Q: The target is a phosphoribulokinase/uridine kinase domain-containing protein from Micrococcales: MARQSGHRVILGICGAPGAGKSVLADALAAHLARDTAVVVPFDGFHLASSVLEGTPLAARRGALETFDLGAYRSLIERLRRRDEATVYAPTFVRGLEEPIASAIPVPRETPLIITEGNYLLSADPILQEVRGLLDAVWYLDTPPEIRLPQLVARHMEFGKPAADARAWATGTDQRNAEEVEATRASADRIITVRRAPTRAEPPPEHP

The starting design is an 81-residue minibinder: GEEEEKARRKTRNILRALIVIIYLINQLGLPGIWEVDDPEEVILDLLENLDDPEDDEEFREIKRFVRKDEREVERRKRARQ

Folding the sequences together gives this model.
Amino acid sequence: MARQSGHRVILGICGAPGAGKSVLADALAAHLARDTAVVVPFDGFHLASSVLEGTPLAARRGALETFDLGAYRSLIERLRRRDEATVYAPTFVRGLEEPIASAIPVPRETPLIITEGNYLLSADPILQEVRGLLDAVWYLDTPPEIRLPQLVARHMEFGKPAADARAWATGTDQRNAEEVEATRASADRIITVRRAPTRAEPPPEHP
Amino acid sequence: GEEEEKARRKTRNILRALIVIIYLINQLGLPGIWEVDDPEEVILDLLENLDDPEDDEEFREIKRFVRKDEREVERRKRARQ
């Protein structure tokens, strides 16, 4: 096998829907020198709409059962082994509302992987195996008065009328949030959100 | 063994550097968004280990970034006094 340089760190960021996990992950990656970190979202492992259509799961998109956990475990195992020139991770495309395979290149040389998702502290046996492959999982603790308006706004941005957006955020998303919040105490570190992050500010340049 | 211990120490130091980066982002660019516990303790520990000869190059680059931003925070604090 080709020998990679240095030790790779794989950090998980966990939190309820709308917590701002991707904003924190992206801010960390952008604050580092180019090519130091890659963000690998859990959301890329959503089951496709064609799989869910016509099943009871279609009404529960975002619940743990609507993800391909085995594929996520396999991807993280490959990132930990670090024996391929490039591993290609999927992403989830808002607006399209589908996973897109092979969207995120992760070169062997990348020393830091940040993976983020709602369920990284889940008791599910597959996710417990994944957790054993991560160096730490941090919980992003976002109070409901910040998290809930962000969820509603996101649903409206991607096409739901206001009443439907609110119903989804307070129903399906809230049930998922309660499941995730119950796992908070098992995190390696808790980061508290005090104000809603804005989208507008570019990160500073690095040396 | 010795190699495993080095890997654990490197991991610990990288994770600590990331905590310091979150703290510095709050001080320099996006104040008040993220709160981390015990930032001064983490900063002190990292700064005392900045030039560890066992660090690889990737880790040294992260630590140099922390040092640069720490000086900028200190400059801004002095200017307010």
């Amino acid at each position: 096998m080709a020998r990679q340089s240095g030790h790779r760190v794989i950090l998980g960021i966990c939190g309820a829907p709308g917590a701002g996990k991707s904003v924190l992950a992206d801010a960390l990656a952008a604050h580092l020198a180019r090519d130091t970190a890659v963000v690998v979202p859990f959301d890329g492992f959503h089951l496709a709409s064609s799989v869910l259509e016509g099943t009871p799961l279609a009404a529960r998109r975002g619940a743990l059962e609507t993800f391909d956990l085995g594929a996520y475990r396999s991807l993280i195992e490959r990132l930990r082994r670090r024996d391929e020139a490039t591993v290609y991770a999927p992403t989830f495309v808002r607006g399209l509302e589908e996973p897109i395979a092979s969207a995120i290149p992760v070169p062997r040389e990348t020393p830091l992987i940040i993976t983020e998702g709602n369920y990284l502290l889940s008791a599910d046996p597959i996710l417990q195996e994944v957790r054993g492959l991560l160096d730490a999982v941090w919980y992003l603790d976002t109070p409901p008065e910040i998290r809930l308006p962000q969820l509603v706004a996101r649903h409206m941005e991607f096409g739901k009328p206001a009443a439907d957006a609110r119903a989804w955020a307070t129903g399906t998303d809230q049930r998922n949030a309660e499941e995730v919040e119950a796992t908070r105490a098992s995190a390696d570190r808790i980061i508290t959100v005090r104000r809603a992050p804005t989208r507008a500010e570019p990160p500073p340049e690095h040396p | 063994g010795e190699e495993e211990e080095k890997a654990r120490r490197k991991t610990r130091n990288i994770l600590r550097a990331l905590i310091v980066i979150i703290y510095l982002i709050n001080q320099l660019g996006l104040p008040g968004i993220w709160e981390v516990d015990d930032p001064e303790e983490v900063i002190l520990d990292l700064l005392e280990n900045l030039d560890d000869p066992e660090d690889d190059e990737e880790f040294r680059e992260i630590k140099r970034f922390v040092r640069k931003d720490e000086r900028e925070v200190e400059r801004r604090k002095r200017a307010r006094q």

Where do they meet?

A: The binder's first helix lies on a hydrophobic patch spanning a target helix (L24, L28) and strands (V9, L11, L112, W138). A short binder strand and its flanking loops run along target R189 to R194, and the third helix reaches target H31, L32, T36 and P111. Every structure and binding effect here is computed, not measured.

Q: Binder L18, in the first helix, rests against target L28, L112 and W138. Assume L18K is introduced. Is binding predicted to drop?

A: Yes, sharply, so the starting design remains the parent, the design each new edit is made on. The mutant has no reliable bound position, probably because burying a charge among hydrophobic side chains is costly.

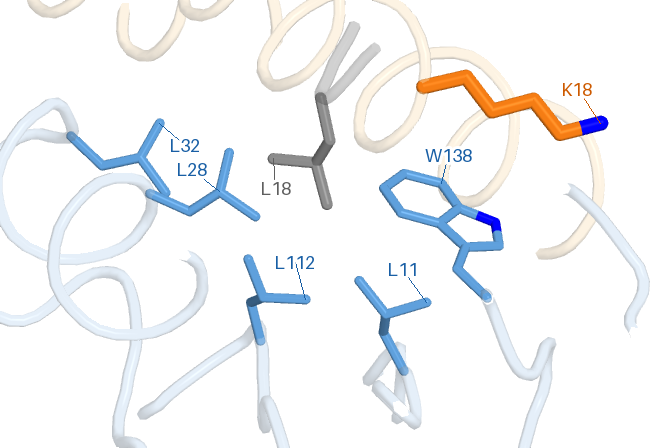
L18K laid onto the parent's pose, with the old side chain gray, the new one orange, and target L11, L28, L32, L112 and W138 blue. These views use one predicted model apiece and draw its polar contacts as dashes; the text follows the consensus of the predictions, so the two can differ.

Q: Its neighbor I19 touches target W138 and R189. Is the I19L mutant a weaker or stronger partner?

A: Weaker, by prediction. Leucine keeps both contacts. Elsewhere, binder V36 loses target I191, while binder P31 gains a backbone hydrogen bond to target R195. The different branching may shift how the binder sits.

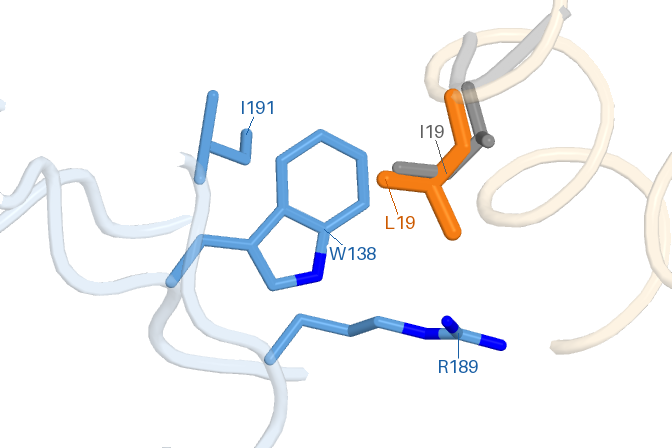
I19L beside target W138, R189 and I191.

Q: E35, on the binder's strand, pairs backbones with target T192 and lies against target R194, forming a salt bridge. Where does E35L stand relative to the parent?

A: About level in predicted binding. The salt bridge goes, but leucine keeps the backbone bond and leans on both residues, which may compensate. Level edits are not carried forward.

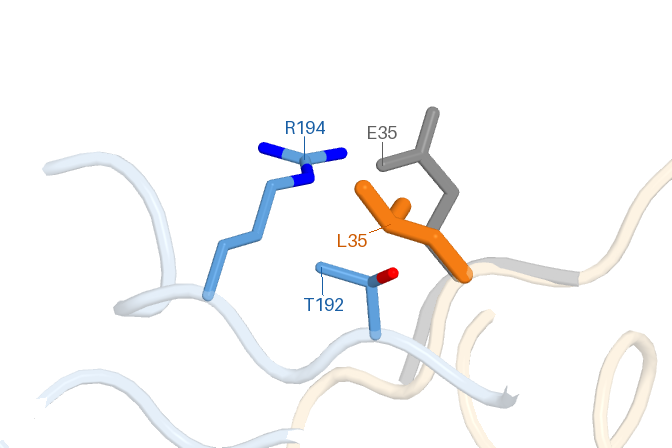
E35L beside target T192 and R194.

Q: Does E35K, replacing that same glutamate, improve binding, or is it a liability?

A: It's a predicted liability. Only the backbone bond to target T192 survives. Since leucine manages without the salt bridge, the likely trouble is lost packing and a positive charge near target R194.

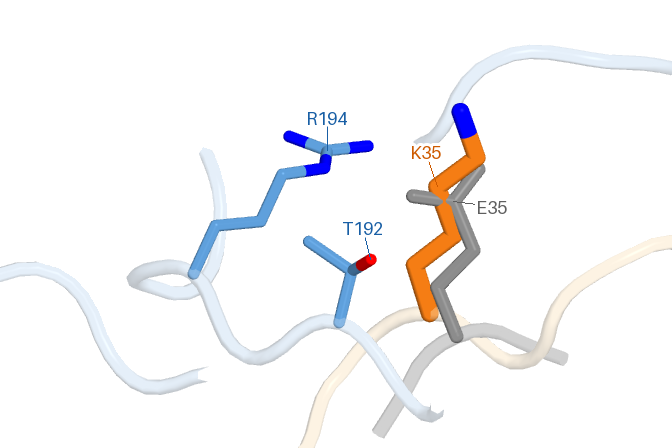
E35K beside target T192 and R194.

Q: Binder E58, in the third helix, touches target P111. Is binding enhanced by E58I?

A: No, predicted binding is essentially unaltered. Isoleucine keeps P111 and adds target T36 and L112, and binder I25 reaches target A27. Extra contact here seems to count for little.

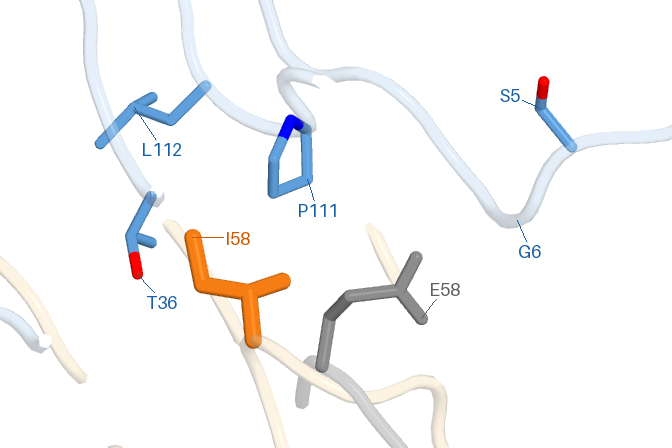
E58I with target S5, G6, T36, P111 and L112.

Q: In the first helix, binder L15 nestles against target L11, A136 and W138. Does L15W make a weaker binder?

A: Yes, it is predicted to be far weaker, and no dependable arrangement of the complex emerges. Tryptophan is hydrophobic too, but probably too bulky for this space.

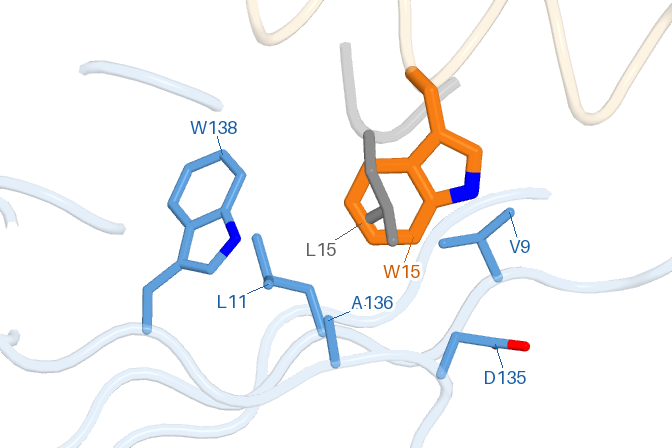
L15W with target V9, L11, D135, A136 and W138.

Q: A turn earlier, binder T11 hydrogen-bonds to target H7 and touches target D135. With T11R, is binding predicted to drop?

A: Yes. Arginine contacts both and forms a salt bridge with D135, but loses the hydrogen bond. The charge pair may not repay that loss and the cost of ordering a long side chain.

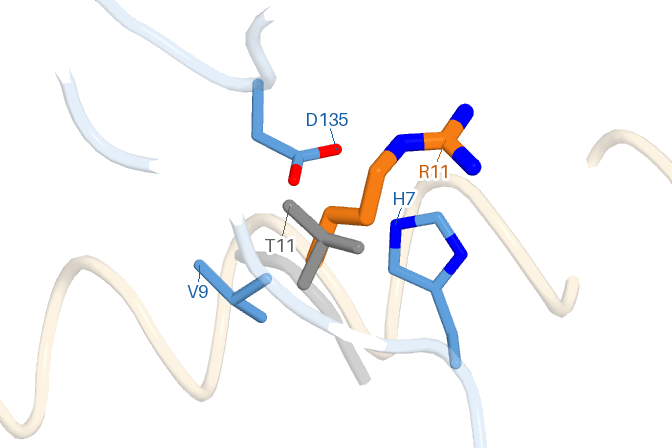
T11R with target H7, V9 and D135.

Q: Back at binder E58, against target P111, is the E58S mutant weaker or stronger?

A: Neither, as modelled. Serine still touches P111, suggesting that glutamate's length and charge are dispensable.

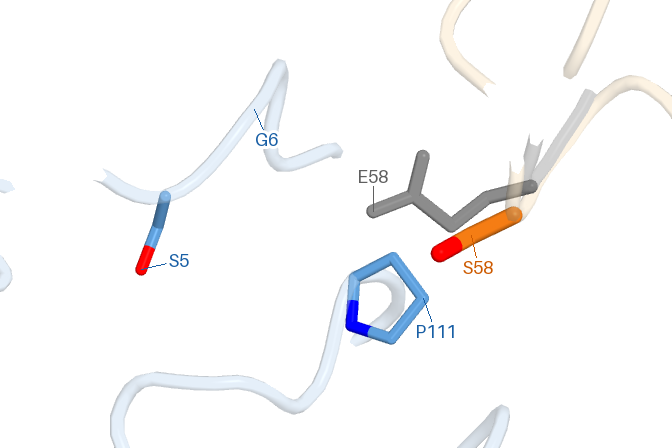
E58S with target S5, G6 and P111.

Q: Binder L30, in the loop after the first helix, has no lasting contact with the target. Where does L30G stand?

A: Ahead in predicted binding, so it becomes the parent. Glycine makes no steady contact either, so contacts don't explain the gain. Its flexible backbone may ease the turn toward the strand.

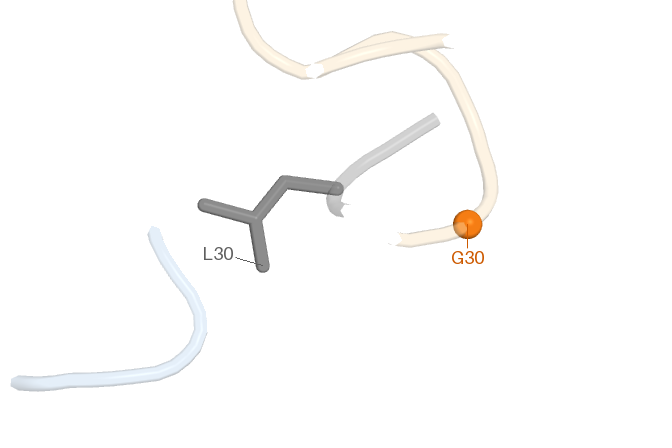
L30G, with the old binder laid onto the new pose and no target residue near enough to draw.

Q: In this parent, I21 on the first helix touches target L28. Is I21L an improvement or a liability?

A: It's predicted to be neutral, so isoleucine stays. Leucine keeps L28 and adds target H31 and L32, and binder P31 gains a backbone hydrogen bond to target R195. However, binder L18 loses L28, which may offset those gains.

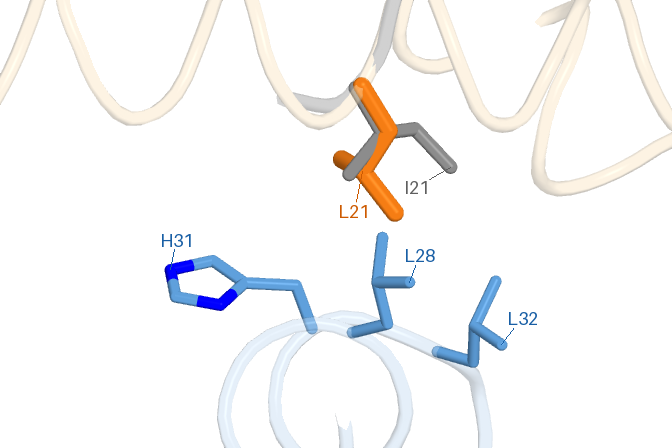
I21L with target L28, H31 and L32.

Q: Binder D69, in the third helix, makes no consistent target contact in this parent. Does D69A enhance binding?

A: No, computed binding is about the same. Alanine doesn't engage the target either, so there is probably little to lose or gain.

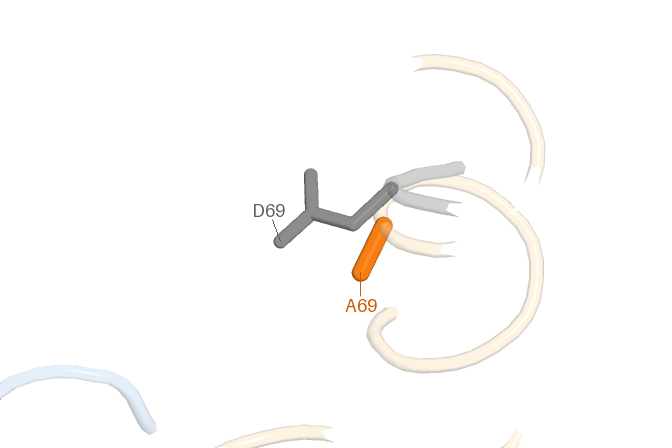
D69A, with no target residue near enough to draw.

Q: E58D shortens the binder side chain that meets target P111. Does it weaken binding?

A: No, the prediction is about equivalent. Aspartate keeps that contact, consistent with a tolerant position.

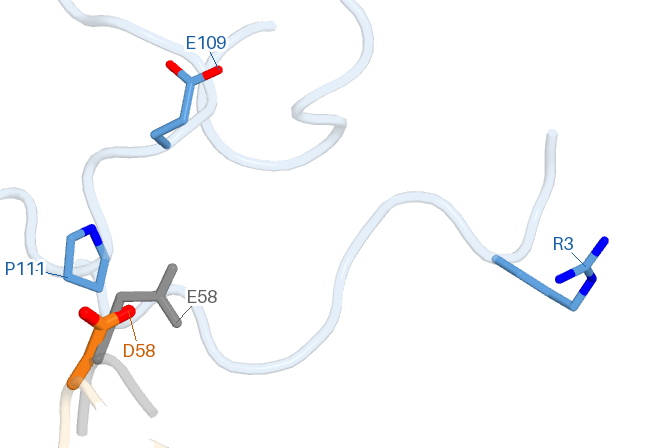
E58D with target R3, E109 and P111.

Q: Next door, binder E57 has no stable partner on the target. Assume E57F is introduced. Is binding expected to drop?

A: No, it's expected to stay level. Phenylalanine finds no partner either, so its ring presumably buries nothing useful.

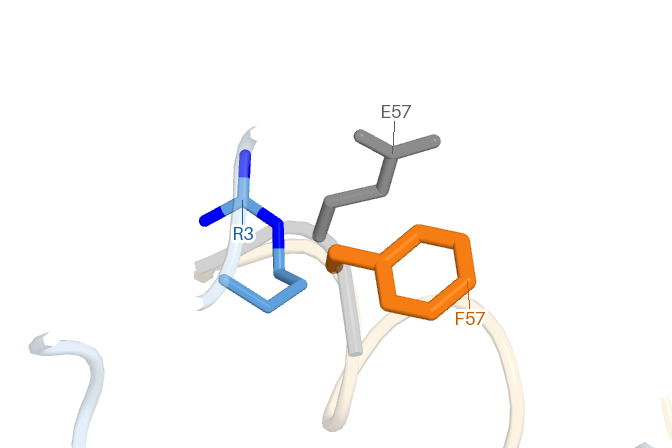
E57F with target R3.

Q: Binder D38, in the loop after the strand, also lacks a steady target contact. Is the D38I mutant weaker or stronger?

A: Stronger, by prediction, and D38I joins L30G in the parent. Isoleucine lies against target R189, as binder V36 now does. Binder D37 gains a salt bridge to R189 and a backbone pairing with target I190. Removing a negative neighbor may help D37 settle there, apparently outweighing the contacts that binder L15, L18 and I19 lose with target A136, L28 and R189, respectively.

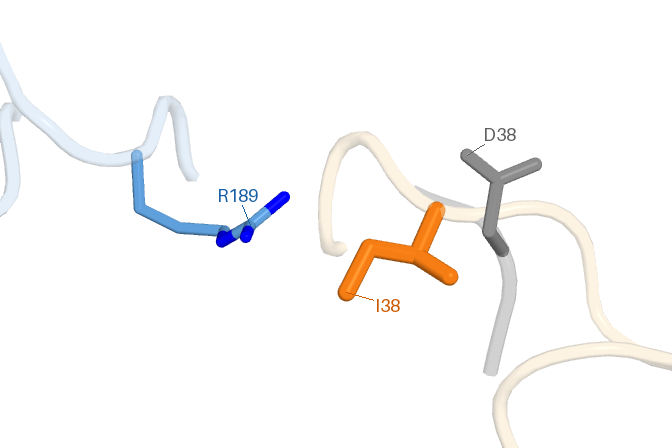
D38I beside target R189.

Q: Binder I21 still touches target L28. Where does I21L stand against this parent?

A: Far ahead in predicted binding, and it is carried forward. Leucine again spans target L28, H31 and L32. Binder G30 gains a backbone hydrogen bond to target R195, and binder W34 reaches target V193. The same edit is neutral without D38I, so its value seems to depend on context. Perhaps, with binder L18 already off L28, the added packing now comes without a trade.

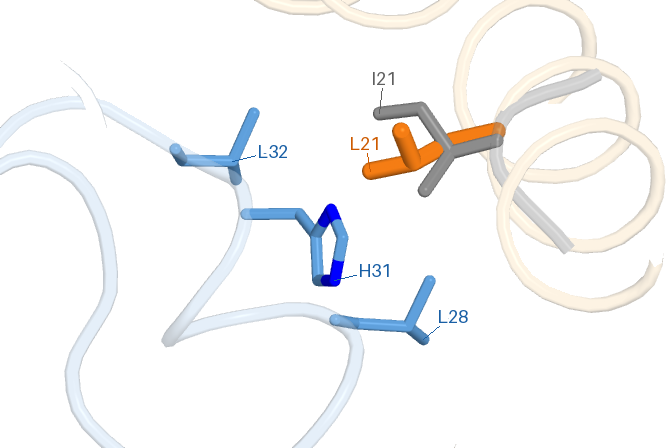
I21L with target L28, H31 and L32.

Q: Binder loop residue D37 lies against target R189 and I190, forming a salt bridge with the first and hydrogen bonds with the backbone of the second. Does D37V improve binding, or is it a liability?

A: It's predicted to be a large liability, so the parent stands. Valine only grazes target I190 and T192. Binder G30 and P31 lose their hydrogen bonds to target R195 and T198, and binder I33 trades R195 for target A196, though binder I19 regains R189. Aspartate likely anchors this whole stretch through polar bonds that valine's side chain cannot make.

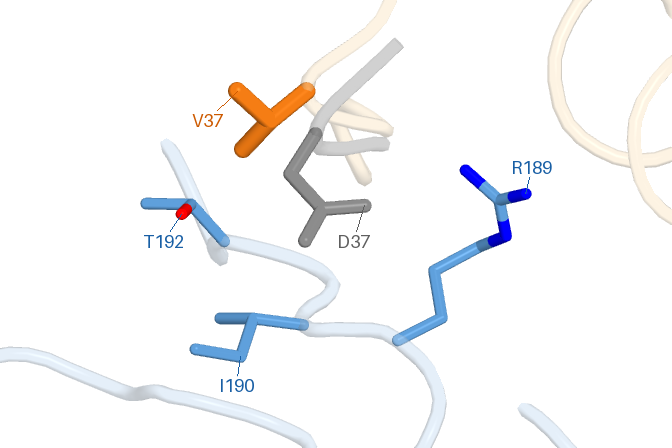
D37V with target R189, I190 and T192.

Q: Which design is best overall?

A: The one with I21L, L30G and D38I, predicted to bind far better than the start: GEEEEKARRKTRNILRALIVLIYLINQLGGPGIWEVDIPEEVILDLLENLDDPEDDEEFREIKRFVRKDEREVERRKRARQ

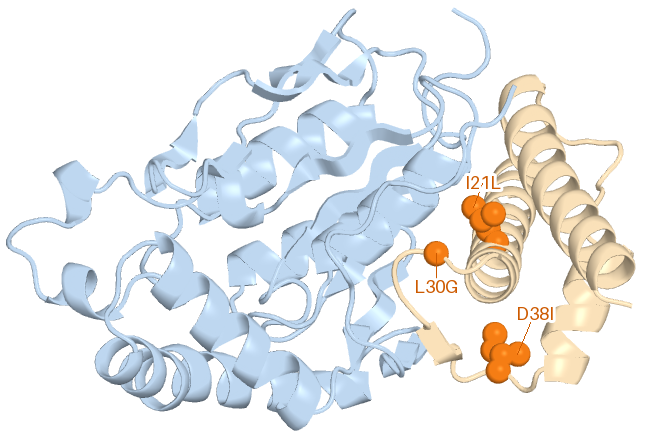
The final complex, with the target pale blue, the binder pale orange, and the side chains changed from the start as orange spheres.

Q: What does this target want from a binder?

A: The predictions favor well-fitted aliphatic side chains along the binder's first helix, facing the patch around target L28 and W138. That means leucine at 15 and 18, isoleucine at 19 and, once D38I is present, leucine at 21. They also favor backbone pairing along target I190 to R194, supported in the binder by glycine at 30, aspartate at 37 and isoleucine at 38, the last two meeting target R189.

They disfavor lysine at binder position 18 or 35, tryptophan's bulk at 15, arginine in place of threonine at 11, and valine at 37. Binder positions 57, 58 and 69 tolerate the edits tried, with no predicted gain.